# Side-chain changes in a nanobody designed against a ribonuclease P protein

The target is the ribonuclease P protein component of an Anaerolineaceae bacterium.

Target sequence: MNRKYWITSTNDFKRVRLSGKSYAHPLVVIICAKGTAENSRVGLITGNSIGKAVRRNKARRRLRMIFGELMPEFTSCVDMVVIGRPAMDRASYVEIKAAIRSLLERAHVTGKNDSL

Starting nanobody, numbered sequentially along the chain: QVQLQESGGGLVQAGSSLRLACAATGSSISNYIVGWYRQAPGKQRGMVAIIDPKRDTLYADSVKGRFTISRDNAKNTVYLQMNSLKPEDTATYYCHAKVLREYYGYGEDEHYWGQGTQVTVSS

The two are predicted to dock like this:
Amino acid sequence: MNRKYWITSTNDFKRVRLSGKSYAHPLVVIICAKGTAENSRVGLITGNSIGKAVRRNKARRRLRMIFGELMPEFTSCVDMVVIGRPAMDRASYVEIKAAIRSLLERAHVTGKNDSL
Amino acid sequence: QVQLQESGGGLVQAGSSLRLACAATGSSISNYIVGWYRQAPGKQRGMVAIIDPKRDTLYADSVKGRFTISRDNAKNTVYLQMNSLKPEDTATYYCHAKVLREYYGYGEDEHYWGQGTQVTVSS
Repeated sequence: MNRKYWITSTNDFKRVRLSGKSYAHPLVVIICAKGTAENSRVGLITGNSIGKAVRRNKARRRLRMIFGELMPEFTSCVDMVVIGRPAMDRASYVEIKAAIRSLLERAHVTGKNDSL
Repeated sequence: QVQLQESGGGLVQAGSSLRLACAATGSSISNYIVGWYRQAPGKQRGMVAIIDPKRDTLYADSVKGRFTISRDNAKNTVYLQMNSLKPEDTATYYCHAKVLREYYGYGEDEHYWGQGTQVTVSS
């Protein structure tokens, strides 16, 4: 995935976390704010609650792969922060992807765009 | 559950100061992210300043150094101190509060808006 699709700046993470709207699932949380670039961007948070560095790196890698597969389906331009939750470590790739897809639909990031 | 009431708006000269207050009733907002937003006629509503429960803050670039957001949890109130006001600060100012969803299970954020208070800055 090209670097332009990822949020890396602390200020962008803070802006999305504070000003965005949250959608929660037991496996993952997404926080969505209005996009600020020509394309949607995703920032990943895999904190200490997931486990040690090896587990956090695995979670980050799976989330990166899942969003690489799902970003072509985006119908809105958003800046998004994605937070991995502890239950994610025991979930399969398919379960995590399904969880994320359901949140993207609820947030109107994918599917029919009917937000005002 | 949460009701927000803004106060402190008015008509002032450029360079003056105003202090807006957002008083909450119904429930404590101590665990909420609270912000001030503004909307001028013909413009979209935009973020001015936000403060979280740990008092981390975010400001729009156009107000940095002039505006200060603060919270007093004992009074269930959030303030916006607006210094060095300019005509372009003229707008209706709205208080917004949202529950910090990242600590709670399924669902999406609950959002609460105040009715707004007018700020007019004349040259």

All structures and binding effects described here are computational predictions rather than experimental measurements.

## 1. Positions 101, 106 and 107

Swapped into the starting design, threonine in place of Arg101, glycine in place of Tyr106 and glutamate in place of Gly107 leave predicted binding essentially unaltered. These CDR3 changes remove the tyrosine's packing against target His25 and Pro26, while Thr101 settles against target Ala24, perhaps in compensation. Glu107 keeps the hydrogen bonds to target Ala24 and Arg106, which use its backbone. The starting design remains the running best.

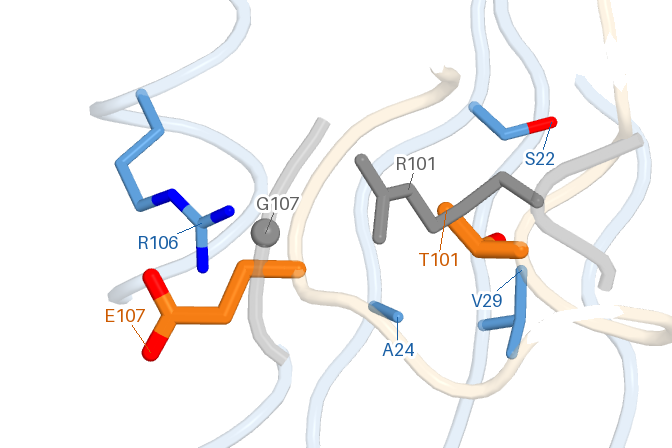
Glu107 and Thr101 near target Ser22, Ala24 and Arg106, with old side chains gray, new ones orange and target residues blue. Here and below, any dashes link polar atoms that lie close in one sampled model; a bond that most other predictions lack is treated as absent in the text.

## 2. Positions 52, 58 and 109

Modelling tyrosine in place of both Asp52 and Leu58, with asparagine in place of Asp109, suggests much poorer binding. No reliable complex emerges, and the mutant is discarded. In the running best, CDR2's Asp52 forms a salt bridge with target Arg17, Leu58 packs against target Arg15 and Leu18, and CDR3's Asp109 hydrogen-bonds to target Ser22. Losing the acids may be costly against so basic a surface.

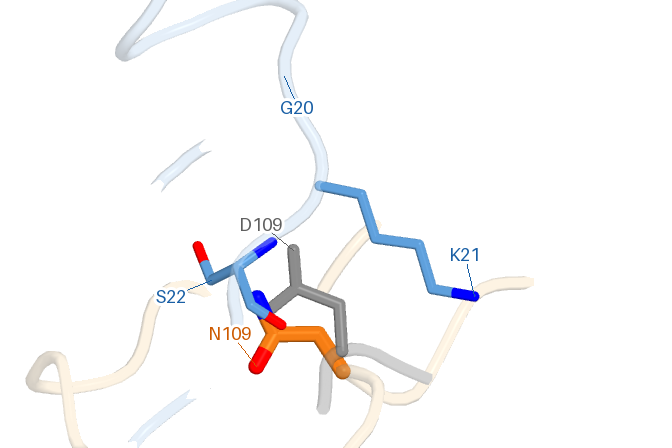
Asn109, overlaid on the earlier pose, beside target Lys21 and Ser22.

## 3. Positions 33, 54 and 104

With tyrosine in place of both Ile33 and Lys54, and glycine in place of Tyr104, predicted binding gets much better. CDR1's Tyr33 packs against target Leu18, as isoleucine did, whereas Tyr54 makes no lasting contact and Gly104 only grazes target Pro26. The gains appear elsewhere: the binder's Leu100 and Glu102 now rest on target Ala24, and Glu102 forms a salt bridge with target Arg85, although Asp52 stops packing on target Leu18. Glycine may let CDR3 settle closer, but no change is tested alone. This mutant becomes the running best.

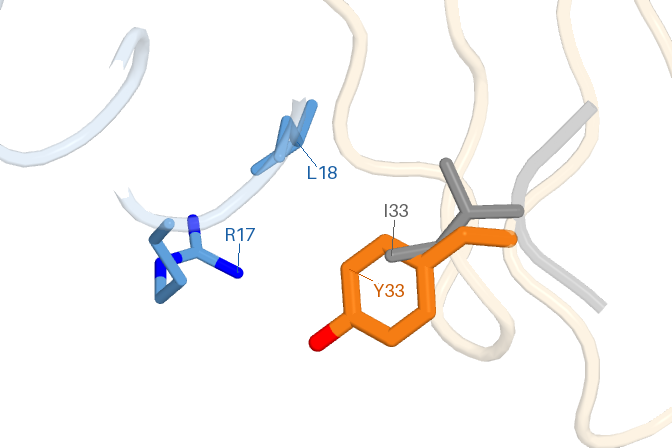
Tyrosine in place of Ile33, beside target Arg17 and Leu18.

## 4. Positions 33, 109 and 111

The mutant with asparagine in place of Tyr33, tyrosine in place of Asp109 and glutamate in place of His111 is predicted to be roughly affinity-neutral. Asn33 trades packing on target Leu18 for a hydrogen bond to its backbone. Tyr109 keeps the backbone pairing with target Ser22 and replaces the other bonds there with a hydrogen bond to target Lys21 and packing on Lys21 and Tyr23. Glu111 makes no stable contact. The exchanges apparently balance, and the running best is retained.

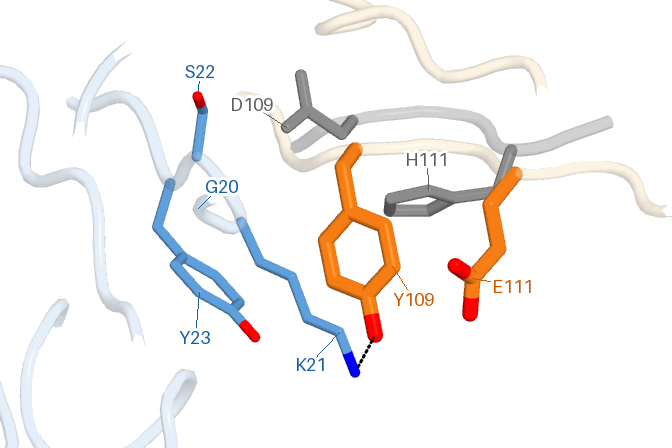
Tyr109 and Glu111 near target Lys21, Ser22 and Tyr23.

## 5. Positions 100, 105 and 107

Introduced together, asparagine in place of Leu100, isoleucine in place of Gly105 and leucine in place of Gly107 severely impair predicted binding. The pose becomes uncertain, and the changes are dropped. The two glycines had paired backbone to backbone with target His25 and Ala24, respectively. Branched side chains may hinder that approach, while asparagine is a polar substitute for leucine against target Ala24.

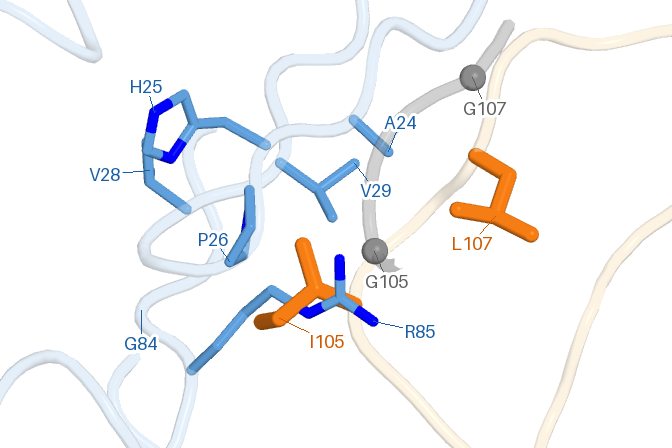
Ile105 and Leu107, overlaid on the earlier pose, near target Ala24, His25 and Arg85.

## 6. Positions 50, 58 and 102

Calculations on tyrosine in place of Ile50, glutamine in place of Leu58 and aspartate in place of Glu102 suggest far poorer binding. The mutant has no dependable pose and is rejected. Ile50 and Leu58 had both packed against target Leu18, a hydrophobic contact that may suit neither a bulky ring nor an amide. The shorter Asp102 might also fall short of target Arg85.

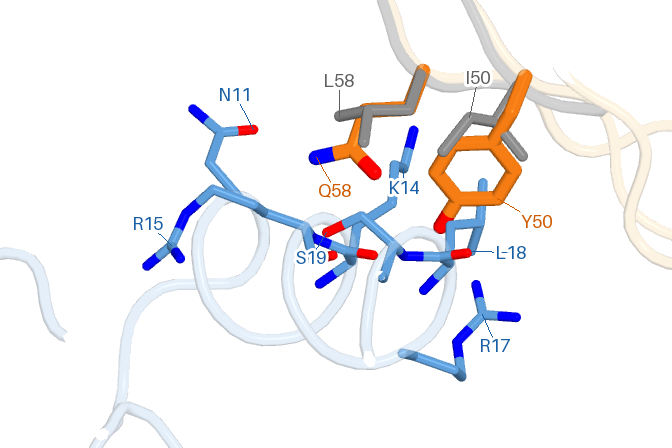
Gln58 and Tyr50, overlaid on the earlier pose, around target Arg15, Leu18 and Ser19.

## 7. Positions 52, 98 and 106

For methionine in place of Asp52, isoleucine in place of Lys98 and phenylalanine in place of Tyr106, predicted binding gets much worse. No convincing complex forms, and the running best stands. Methionine cannot make the salt bridge to target Arg17, nor can isoleucine's side chain reproduce lysine's hydrogen bonds to the backbone of target Leu18 and Gly20. Phenylalanine, which keeps the ring, seems the mildest change.

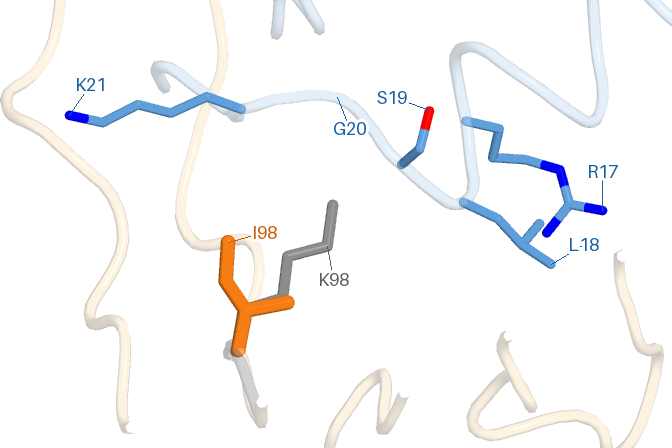
Ile98, overlaid on the earlier pose, near target Leu18 and Gly20.

## 8. Positions 33, 58 and 102

The combination of phenylalanine in place of Tyr33, methionine in place of Leu58 and tyrosine in place of Glu102 is predicted to be strongly affinity-reducing. Phe33 and Met58 preserve their predecessors' packing partners. Tyr102, however, merely lies against target Ala24 and Arg85, without the salt bridge, and Gly105 loses its backbone bond to target His25. These polar losses are the likeliest explanation, and the mutant is set aside.

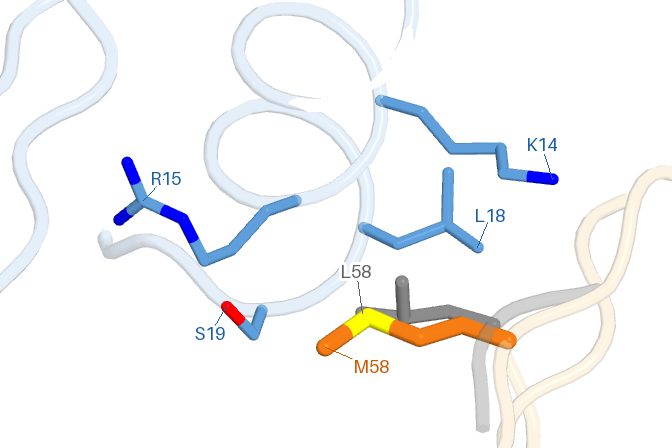
Methionine in place of Leu58, near target Arg15 and Leu18.

## 9. Positions 56, 104 and 107

Swapped into the running best, serine in place of Asp56, lysine in place of Gly104 and asparagine in place of Gly107 greatly weaken predicted binding. The pose is unreliable, and none is kept. Asp56 had formed salt bridges with target Lys14 and Arg17, which neutral serine cannot do. Lysine also adds positive charge to a loop that binds near target Arg85.

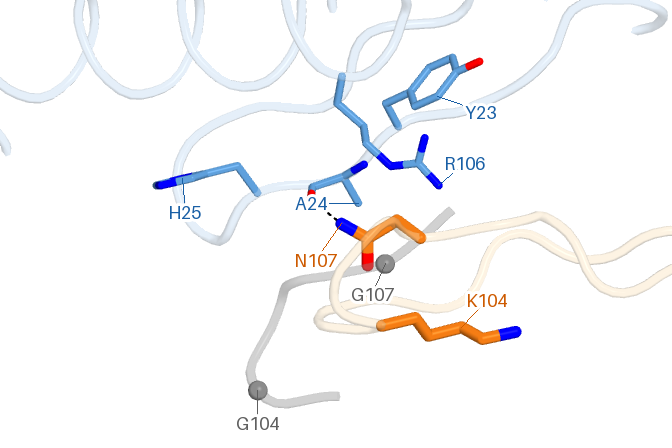
Asn107 and Lys104, shown with target Tyr23, Ala24, His25 and Arg106.

## 10. Positions 58, 100 and 107

Modelling isoleucine in place of Leu58, aspartate in place of Leu100 and phenylalanine in place of Gly107 points to much poorer binding. The mutant cannot be placed with confidence and is discarded. Target Ala24, which had met Leu100 and the backbone of Gly107, has only a methyl side chain and probably suits neither a neighbouring charge nor a crowding ring.

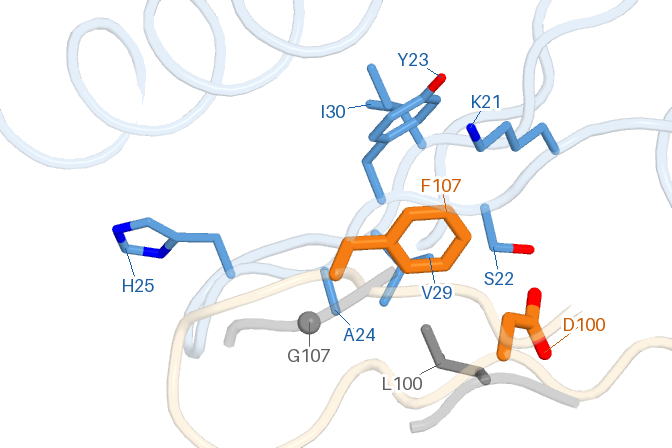
Phe107 and Asp100, overlaid on the earlier pose, near target Ser22, Tyr23 and Ala24.

## 11. Positions 33, 52 and 104

With tryptophan in place of Tyr33, asparagine in place of Asp52 and alanine in place of Gly104, predicted binding falls sharply. No trustworthy pose results, so the running best is unchanged. Asparagine has aspartate's shape but lacks the charge that paired with target Arg17. Tryptophan may also be too large beside target Leu18, and alanine may restrict CDR3.

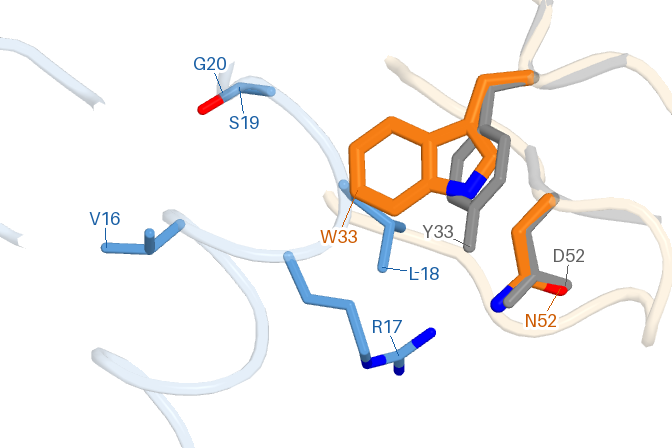
Trp33 and Asn52, overlaid on the earlier pose, near target Arg17 and Leu18.

## 12. Positions 50, 52 and 100

The mutant with leucine in place of both Ile50 and Asp52, and methionine in place of Leu100, is classed as strongly affinity-reducing in the model. Its placement is uncertain, and it is rejected. Positions 50 and 100, which had packed on target Leu18 and Ala24 respectively, stay hydrophobic, so suspicion falls mainly on removing the acid that faces target Arg17.

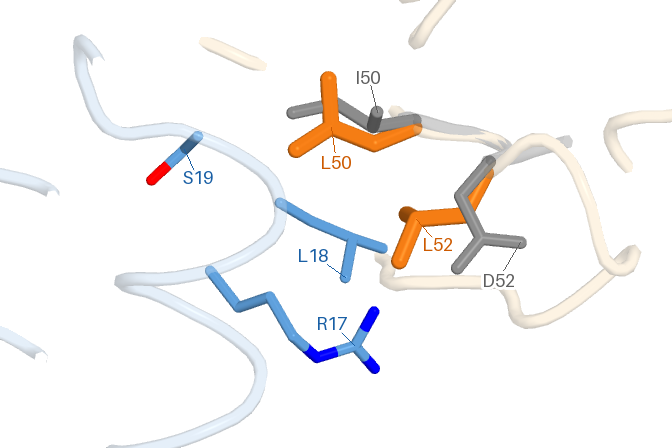
Leu50 and Leu52, overlaid on the earlier pose, near target Arg17, Leu18 and Ser19.

## 13. Positions 30, 103 and 111

Added to the running best, isoleucine in place of Ser30, arginine in place of Tyr103 and aspartate in place of His111 boost predicted binding. Positions 30 and 103 make no lasting target contact before or after, and Asp111, like histidine, only brushes target Lys21. The unchanged Glu108, however, gains packing and a salt bridge with that lysine. The benefit appears indirect, and the contacts do not reveal which change causes it. All three enter the new running best.

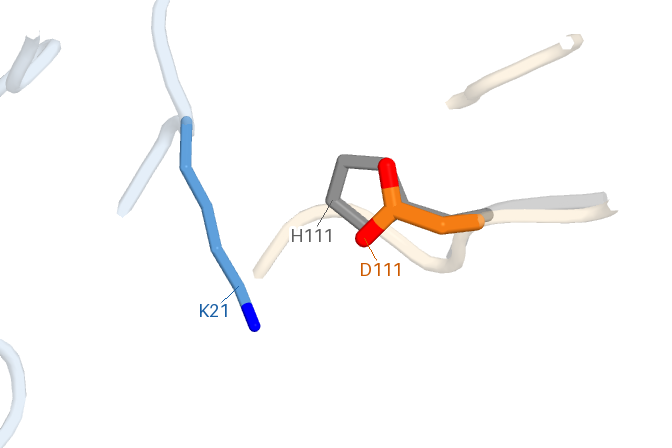
Aspartate in place of His111, beside target Lys21.

## 14. Positions 57, 105 and 108

Modelling isoleucine in place of Thr57, tyrosine in place of Gly105 and asparagine in place of Glu108 suggests far weaker binding. Ile57 loses the backbone hydrogen bond to target Lys14. Tyr105 only skims target Ala24 and Arg85, where glycine had bonded to His25 and Arg85. Asn108 gives up both the salt bridge to target Lys21 and the packing on Lys21 and Tyr23. Both loops appear loosened, and the mutant is dropped.

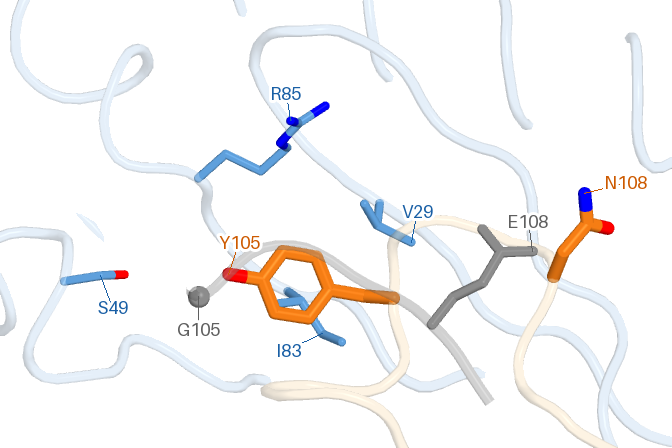
Tyr105 and Asn108, shown with target Val29, Ile83 and Arg85, with the old binder overlaid on the new pose.

## 15. Positions 57, 106 and 107

For tyrosine in place of Thr57 and leucine in place of both Tyr106 and Gly107, predicted binding gets far worse. No credible pose is found, and the running best stands. The ring that covered target His25 and Pro26 is gone, though mutant 1 tolerated its loss. Added bulk beside the backbone bonds to target Lys14 and Ala24 may matter more.

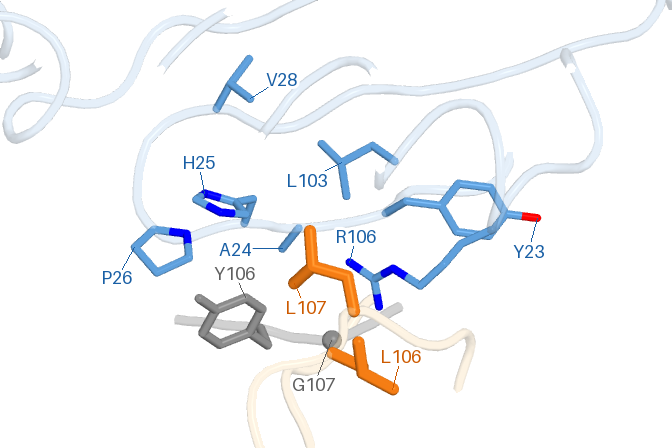
Leu106 and Leu107, overlaid on the earlier pose, near target Ala24, His25 and Pro26.

## 16. Positions 58, 107 and 111

The set of glutamine in place of Leu58, arginine in place of Gly107 and phenylalanine in place of Asp111 is predicted to be strongly affinity-reducing. The complex is poorly defined, and the set is discarded. Glutamine again puts a polar group where leucine met target Leu18, while the other changes make CDR3 more positive, plausibly a liability near target Lys21.

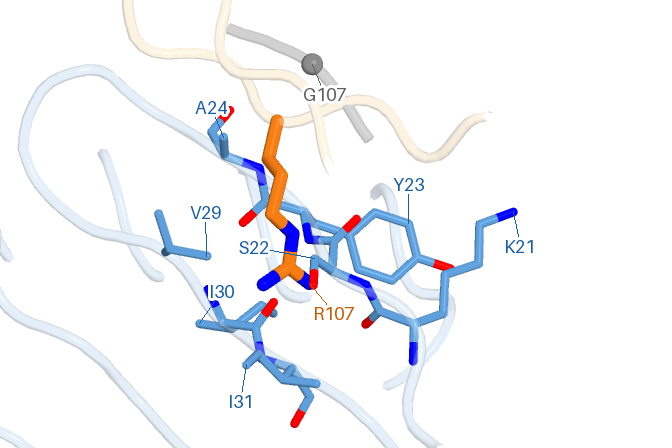
Arg107, overlaid on the earlier pose, near target Ser22, Tyr23 and Ala24.

## 17. Positions 57, 58 and 107

Swapped into the running best, valine in place of Thr57, isoleucine in place of Leu58 and lysine in place of Gly107 heavily impair predicted binding. The pose is again doubtful, and none is retained. The CDR2 changes are conservative in size but could disturb the fit against target Lys14 and Leu18. Lysine brings bulk and positive charge to the backbone pairing with target Ala24.

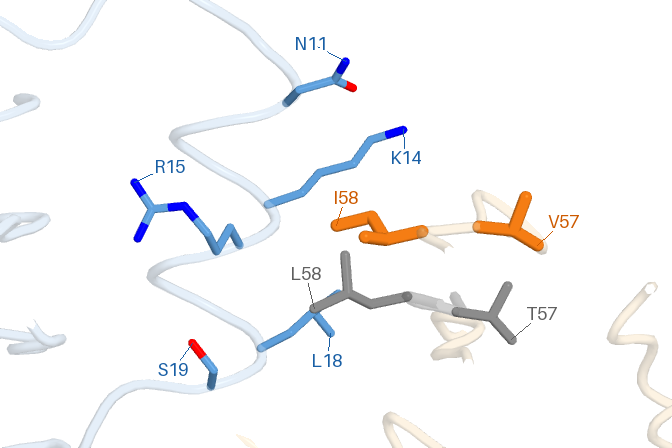
Ile58 and Val57, shown with target Lys14, Arg15 and Leu18.

## 18. Positions 52, 106 and 107

Calculations on serine in place of Asp52, tryptophan in place of Tyr106 and aspartate in place of Gly107 indicate much poorer binding. Asp107 keeps the backbone bond to target Ala24, and Trp106 trades target Pro26 for target Ser102, Leu103 and Arg106 while retaining His25. Ser52, however, loses its hold on target Arg17, the binder's Asp56 loses its salt bridges, and Leu100 leaves target Ala24. The wider tryptophan contact apparently cannot compensate, and the mutant is rejected.

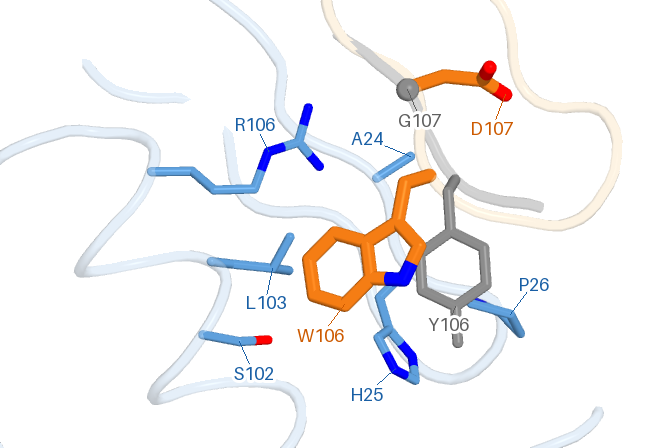
Trp106 and Asp107 near target Ala24, His25, Leu103 and Arg106.

## 19. Positions 33, 57 and 109

With aspartate in place of both Tyr33 and Thr57, and tyrosine in place of Asp109, predicted binding declines steeply. No reliable complex forms, and the running best is kept. Tyr109 was tolerated in mutant 4, which casts suspicion on the new acids. Asp33 in particular would put a charge where tyrosine packed against hydrophobic target Leu18.

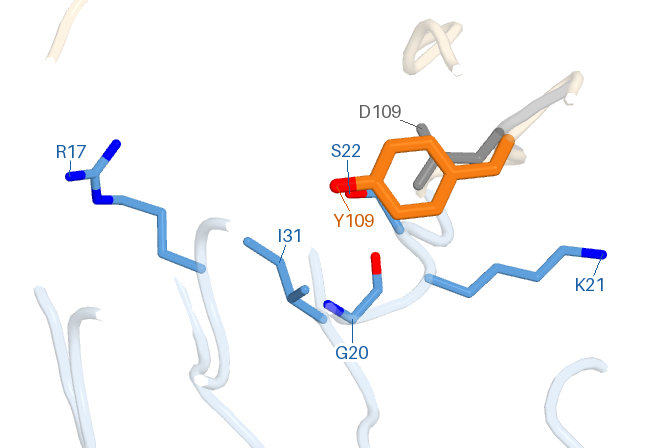
Tyr109, overlaid on the earlier pose, near target Lys21 and Ser22.

## What the target asks of a binder

The best design overall is mutant 13, which carries Ile30, Tyr33, Tyr54, Arg103, Gly104 and Asp111. It has a confidently modelled interface and is predicted to bind far better than the starting nanobody.

Final sequence: QVQLQESGGGLVQAGSSLRLACAATGSSIINYYVGWYRQAPGKQRGMVAIIDPYRDTLYADSVKGRFTISRDNAKNTVYLQMNSLKPEDTATYYCHAKVLRERGGYGEDEDYWGQGTQVTVSS

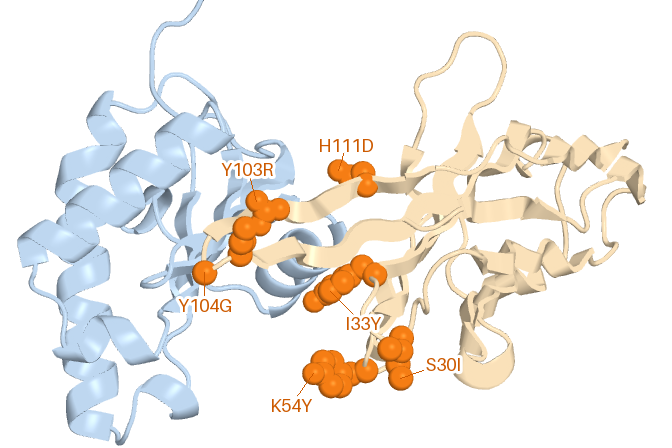
The final complex, with the target pale blue, the binder pale orange and side chains that differ from the start as orange spheres.

Because the changes come in groups, preferences at single positions are inferences. Against the target helix spanning Lys14 to Ser19, the predictions favor acids at binder positions 52 and 56 to meet target Arg17 and Lys14, with Thr57 retained alongside. They favor Tyr33, Ile50 and Leu58 packed around target Leu18, although position 33 also accommodates asparagine, and Lys98 bonded to the nearby target backbone.

Along the target strand from Lys21 to His25, they favor a close-lying CDR3, with backbone pairing through Gly105, Gly107 and Asp109. Leu100 covers target Ala24, Tyr106 rests on target His25 and Pro26, and Glu102 and Glu108 pair with target Arg85 and Lys21. Positions 106, 107 and 109 allow some variation, as mutants 1 and 4 show.

The predictions disfavor removing the acids at 52, 56, 102 and 108, replacing Leu58 or Leu100, enlarging Gly104 or Gly105, and putting large hydrophobic or basic side chains at 107. Acids appear useful where they can reach a target lysine or arginine, while the contacts with target Leu18 and Ala24 are best left to uncharged side chains.